Researcher: The target is the nucleotidyl transferase AbiEii toxin of a Type IV TA system.

Target sequence: MIKSLQFSDDTCELLLLFQKHKAEYVIAGGEAVIYYGYPRLTGDIDLFFRNSKENVQKIFDALQEFWGGKIPGIPAPDILAEPGCVIQFGYPPNRIDLLNSLSGITYEEAADGSAFEQIQYGSETIMLNIISIKALIKNKKAAGRNKDLDDIEYLTRK

Starting minibinder: MEYEKEILITDEESLEKALKEYEELRKLVKKLIDKGILDENNYEVKIIFIAPPRPVKEGSPPEIMKLVFRAN

Modeller: All structures and binding outcomes here are computed predictions, not measurements.

Researcher: What does I47P do to the binder?

Modeller: Predicted affinity stays about the same. Proline in strand 2 keeps the contact with target C85 and the backbone hydrogen bond to V86 but, lacking an amide hydrogen, loses the bond to G84. Binder Y22 gains a hydrogen bond to target E82, which may compensate. The starting design remains the template.

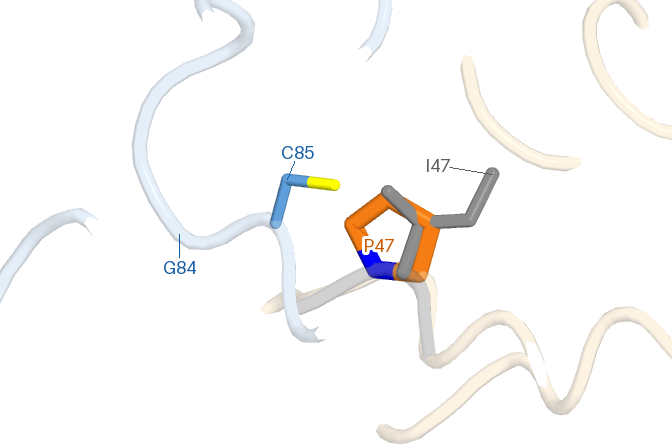
I47P near target G84 and C85, with the old side chain gray, the new one orange and target residues blue. Each close-up shows one of several predicted models, with close polar atoms joined by dashes; only those that persist from model to model count as bonds in the text.

Researcher: And A51L, further along that strand?

Modeller: Predicted affinity increases greatly. Alanine touches target W67 and forms a backbone hydrogen bond with Q88. Leucine keeps both and also reaches target P72, I74 and I87, probably filling a hydrophobic pocket that a methyl group leaves mostly empty. Although binder E63 loses its contacts with target P72 and G73, this mutant becomes the template.

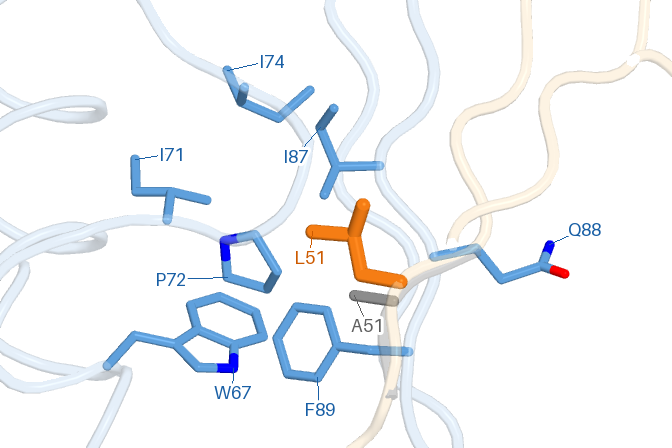
A51L among target W67, P72, I74 and I87.

Researcher: How does K46A+P53F compare with that?

Modeller: It decreases predicted affinity. Shortening binder residue 46 weakens its contact with target V86, while phenylalanine in the binder's loop reaches target G90, Y91 and P92. The added contact brings no net benefit, and either change could be responsible. Neither is kept.

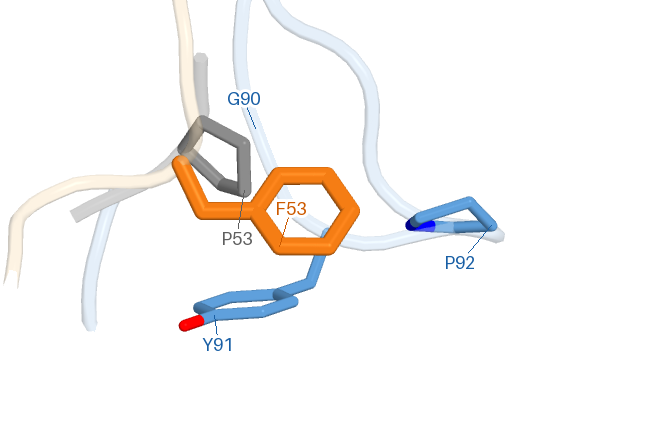
P53F beside target G90, Y91 and P92.

Researcher: What about R54K in the loop?

Modeller: Predicted affinity decreases. Arginine forms salt bridges with target D10 and E13 and a hydrogen bond to the F66 backbone. Lysine still lies against target F66 and W67 and pairs with E13, but loses the other polar links. Its amine probably cannot span the partners that arginine's broad guanidinium group reaches, so R54 stays.

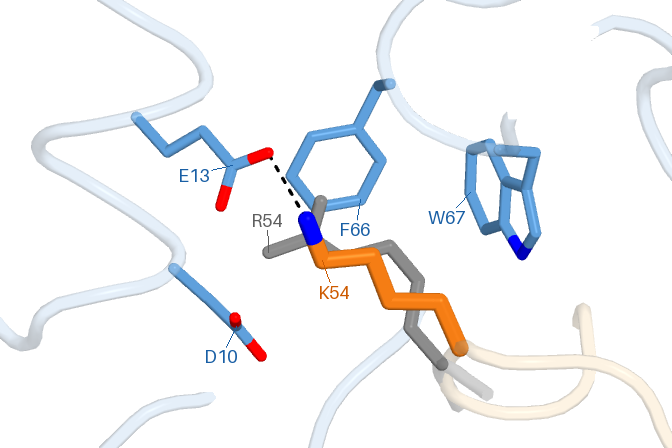
R54K with target D10, E13, F66 and W67.

Researcher: What happens with E23R in helix 1?

Modeller: There is little change in predicted affinity, and the template stands. Glutamate has no lasting target contact, whereas arginine forms a salt bridge with target E82. Such a pair may barely repay the cost of displacing water from its charges.

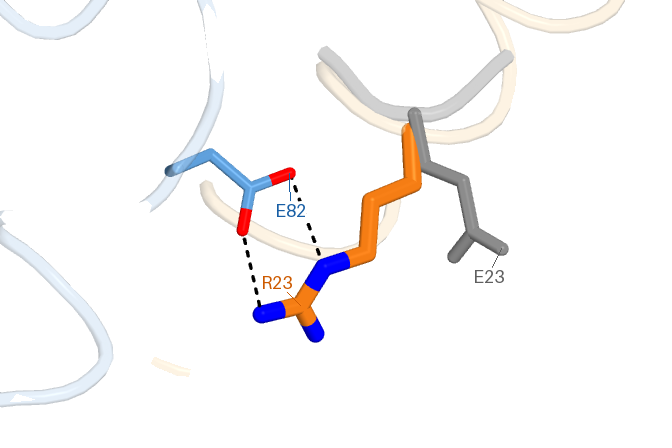
E23R next to target E82.

Researcher: And V45W+L51R?

Modeller: Predicted affinity decreases sharply, and the binder can no longer be placed reliably. In the template, V45 only grazes target G84, while L51 nestles among target W67, P72, I74 and I87. Burying a charge there is a plausible cause, though the bulky tryptophan may also contribute. Both changes are dropped.

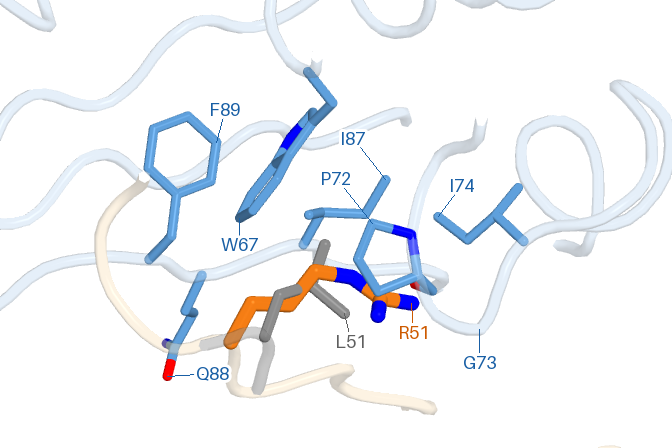
L51R with target W67, P72, I74 and I87.

Researcher: How does the loop take P52F+V56F?

Modeller: This mutant has lower predicted affinity and is set aside. Both original residues touch target P72. F56 still does, but F52 instead makes a backbone hydrogen bond to target W67, and binder K46 loses target V86. Losing proline's rigidity may matter, but the changes are not separated.

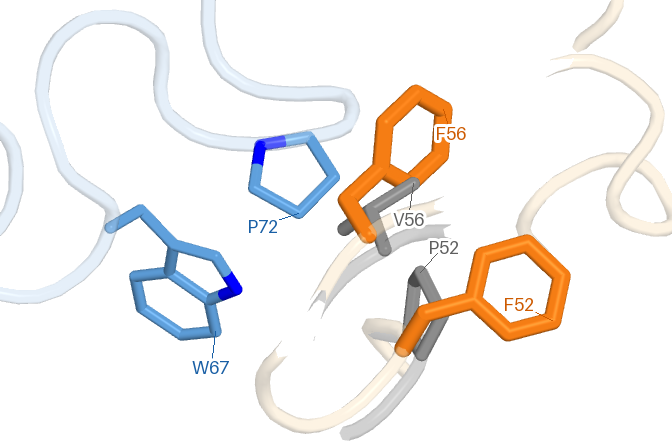
P52F+V56F near target W67 and P72.

Researcher: What comes of Y22V+Y43T?

Modeller: Predicted affinity holds roughly level, so the template is unchanged. Valine in helix 1 loses tyrosine's hydrogen bond to the target P83 backbone and most of its contact with E82. Binder R26 gains a bond to that same backbone, perhaps making up for it. Binder residue 43 hardly meets the target in either form.

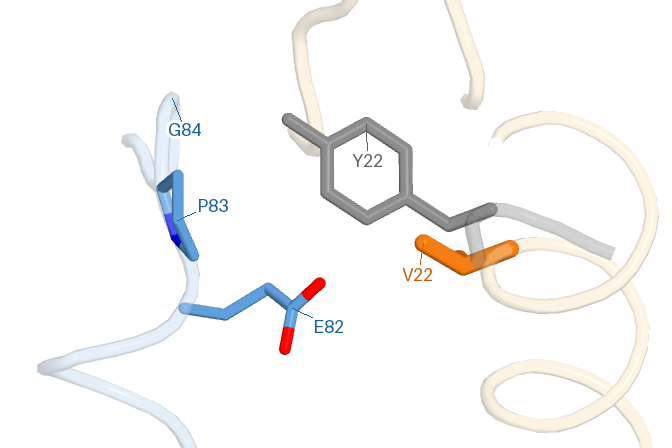
Y22V beside target E82, P83 and G84.

Researcher: And F49Y+R54M?

Modeller: The decrease in predicted affinity is large. Methionine stays against target F66 and W67 but loses arginine's salt bridges and hydrogen bond. Tyrosine keeps phenylalanine's contacts with target I74, I79, C85 and I87, yet brings a hydroxyl to a greasy patch, and binder L51 loses target P72 and I74. Either change could be costly, and neither is kept.

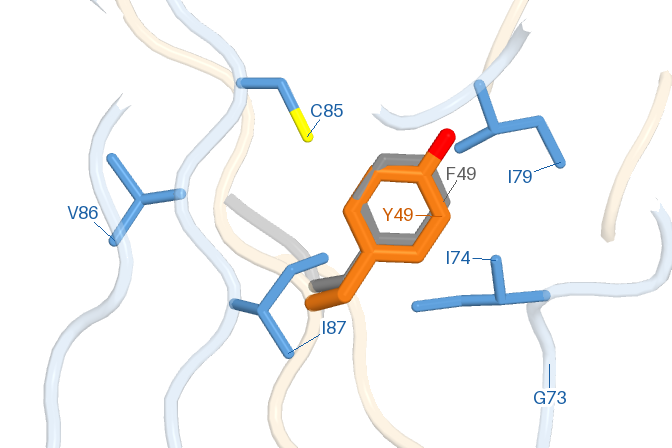
F49Y among target I74, I79, C85 and I87.

Researcher: What does V56W do alone?

Modeller: It leaves predicted affinity about where it is, and V56 stays. Tryptophan touches target P72 just as valine does, finding no new partner. This tolerance of an aromatic ring hints that P52F is the costlier part of P52F+V56F, without proving it.

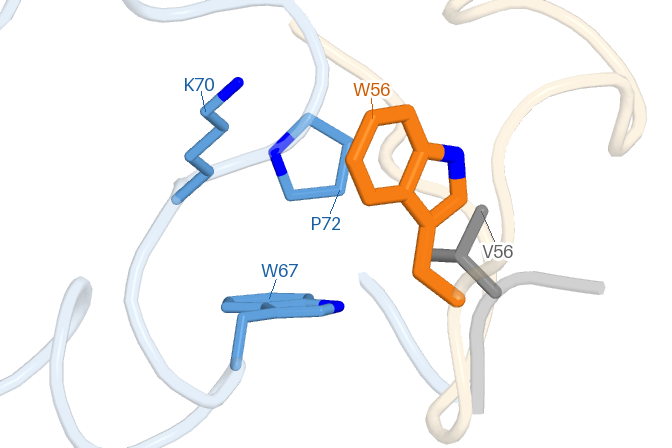
V56W near target W67, K70 and P72.

Researcher: What about reversing a charge with K46E?

Modeller: Predicted affinity is essentially unchanged, as is the template. Glutamate rests against target V86 as lysine does, suggesting that this contact uses the side chain's carbon stem and depends little on its charge.

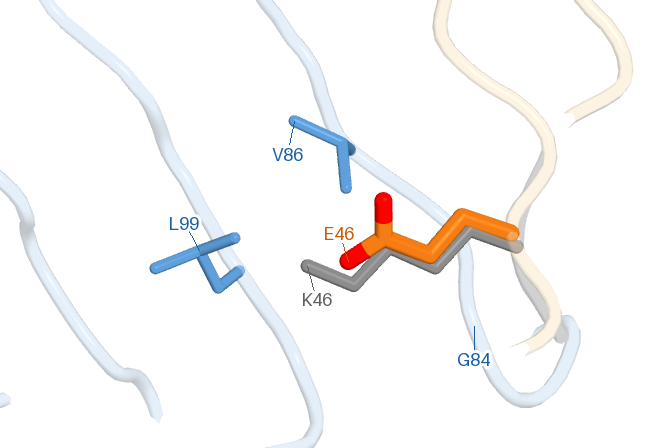
K46E with target G84, V86 and L99.

Researcher: How does F49Y+R54V fare?

Modeller: Predicted affinity falls steeply, so the template stands. Of arginine's partners, valine retains only target W67. Tyrosine preserves the backbone pairing but loses target I74, and binder L51 and V56 both lose target P72. With R54 again replaced, the effect of F49Y itself remains unknown.

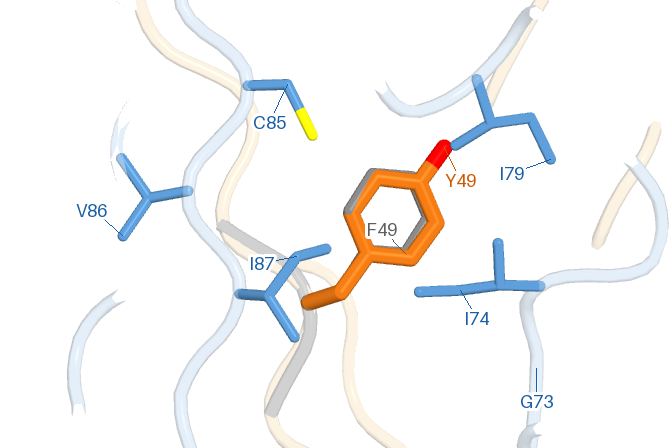
F49Y beside target I74, I79, C85 and I87.

Researcher: And I50L?

Modeller: Predicted affinity barely moves, and the change is not carried forward. Leucine lies against target Q88, which isoleucine only brushes. Strand side chains alternate direction, so this one probably points away from the hydrophobic patch used by binder F49 and L51.

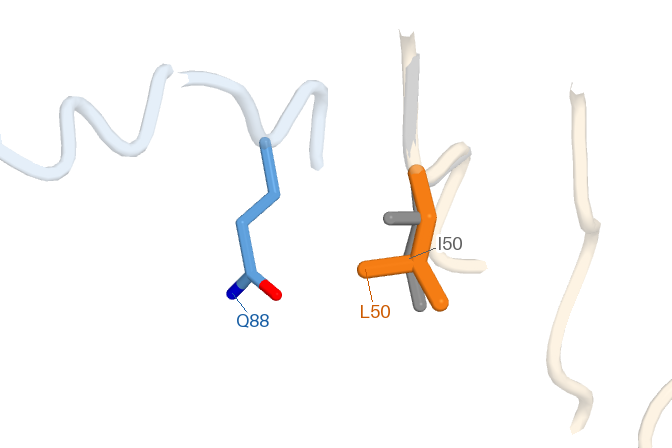
I50L next to target Q88.

Researcher: What is the effect of R54E?

Modeller: It greatly decreases predicted affinity. The links to target D10, E13 and F66 disappear, leaving a glancing contact with W67. The target's acidic side chains probably repel glutamate, adding to the cost of losing arginine. The template keeps R54.

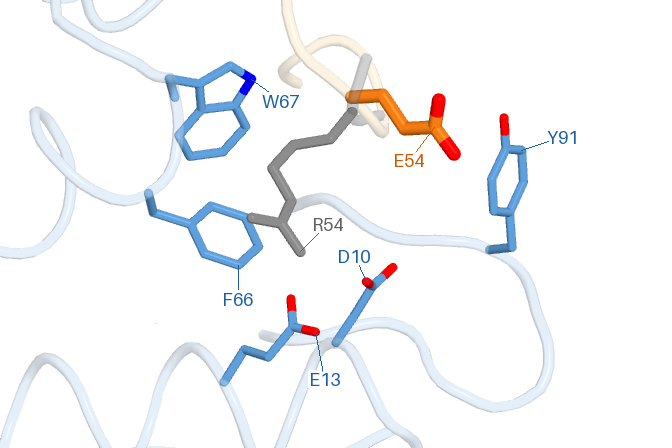
R54E with target D10, E13, F66 and W67.

Researcher: What about L19T+I47W?

Modeller: Predicted affinity goes down, and neither change is kept. Tryptophan preserves the backbone bonds to target G84 and V86, but its side chain meets E82 instead of C85, and binder R26 loses its packing against target P83. Binder residue 19 has no steady target contact either way. The ring may fit poorly, or threonine may unsettle helix 1.

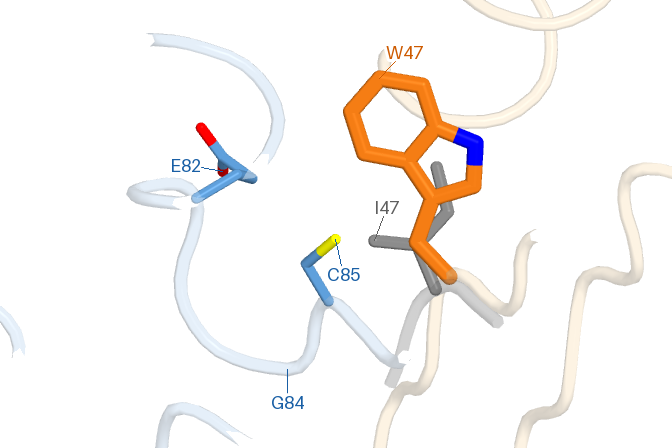
I47W near target E82, G84 and C85.

Researcher: And R54Y?

Modeller: Here predicted affinity decreases, so arginine remains. Tyrosine lies against target F66 and W67, but lacks the salt bridges to D10 and E13 and the bond to the F66 backbone. Packing alone seems unable to replace them.

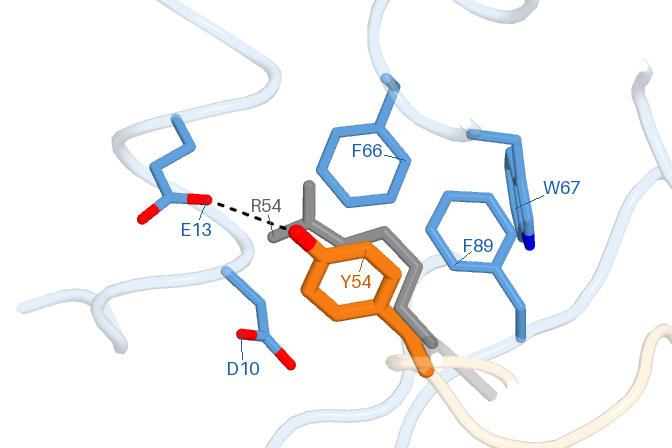
R54Y among target D10, E13, F66 and W67.

Researcher: How does S14V+I47P compare?

Modeller: Predicted affinity increases, making this mutant the template. Proline touches target G84 and C85 and keeps the backbone bond to V86, though not to G84. Binder residue 14 has no steady target contact before or after, but its helix engages differently: E12 meets target P75, L19 meets target I79 and E82, and Y22 leaves target E82. I47P alone is neutral in the starting design, so the gain could come from S14V, the pairing, or proline acting differently alongside L51.

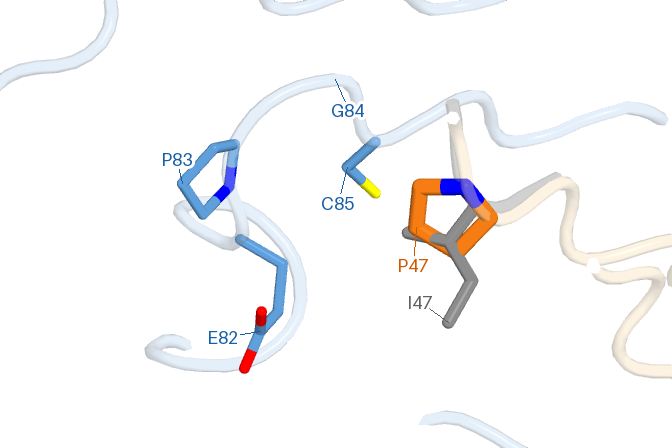
I47P beside target E82, P83, G84 and C85.

Researcher: What does Y22K+P52V do to that template?

Modeller: A large decrease in predicted affinity follows, with no reliable bound arrangement. In the template, Y22 bonds to the target P83 backbone, while P52 touches target P72 and bonds through its backbone to target W67. Since Y22V is tolerated in an earlier pair, losing proline may be the larger problem, but lysine could also contribute. Both are dropped.

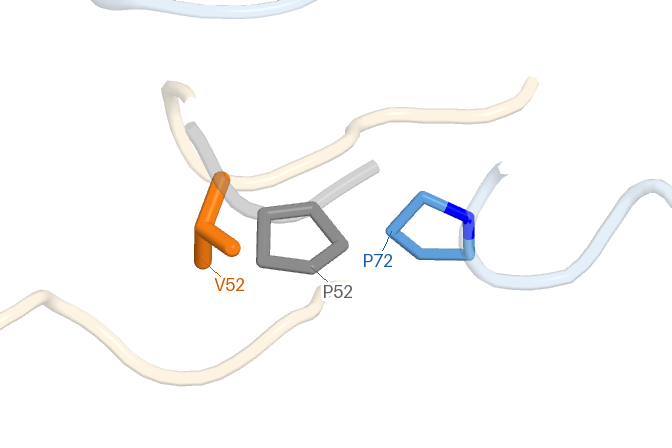
P52V next to target P72.

Researcher: And E63T?

Modeller: Predicted affinity is much the same, so E63 stays. This loop glutamate touches target P72 and G73. Threonine keeps the G73 contact and forms a hydrogen bond to the P72 backbone, while binder L51 loses target I74, apparently an even trade.

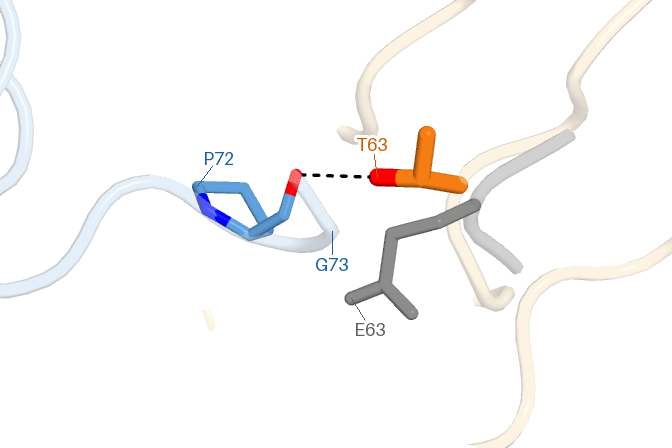
E63T near target P72 and G73.

Researcher: Which design comes out best overall?

Modeller: The one carrying S14V+I47P+A51L, with a confidently modelled interface and far higher predicted affinity than the start.

Its sequence is: MEYEKEILITDEEVLEKALKEYEELRKLVKKLIDKGILDENNYEVKPIFILPPRPVKEGSPPEIMKLVFRAN

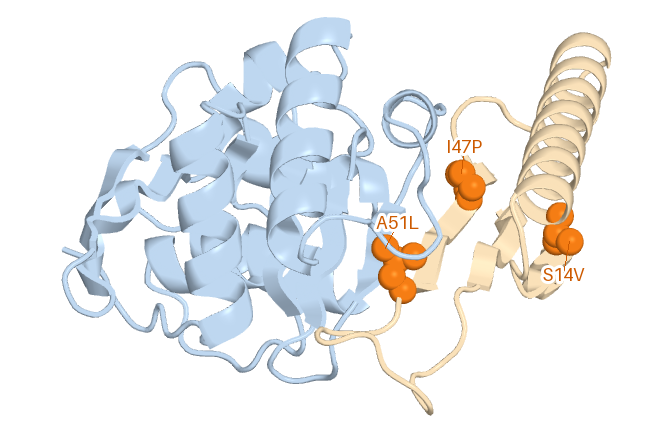
The whole final complex, with the target pale blue, the binder pale orange and the side chains changed by S14V+I47P+A51L as orange spheres.

Researcher: What does this target want from a binder?

Modeller: The predictions favor a strand that pairs its backbone with target V86 and Q88 and presents hydrophobic side chains beside them. Leucine at binder position 51, reaching target W67, P72, I74 and I87, gives the clearest gain, while binder F49 covers the adjoining patch around target I79 and C85. At binder position 54 they favor arginine, which combines packing against target F66 and W67 with salt bridges to D10 and E13. Lysine and tyrosine fall short, and glutamate far short.

They also favor binder V14 and P47 together, and keeping P52. Charge at binder position 51, a hydroxyl at 49 and tryptophan at 47 look best avoided, although these cautions, like the case for P52, rest on paired changes. The single changes at binder positions 23, 46, 50, 56 and 63 leave predicted affinity about level, even when they add a contact.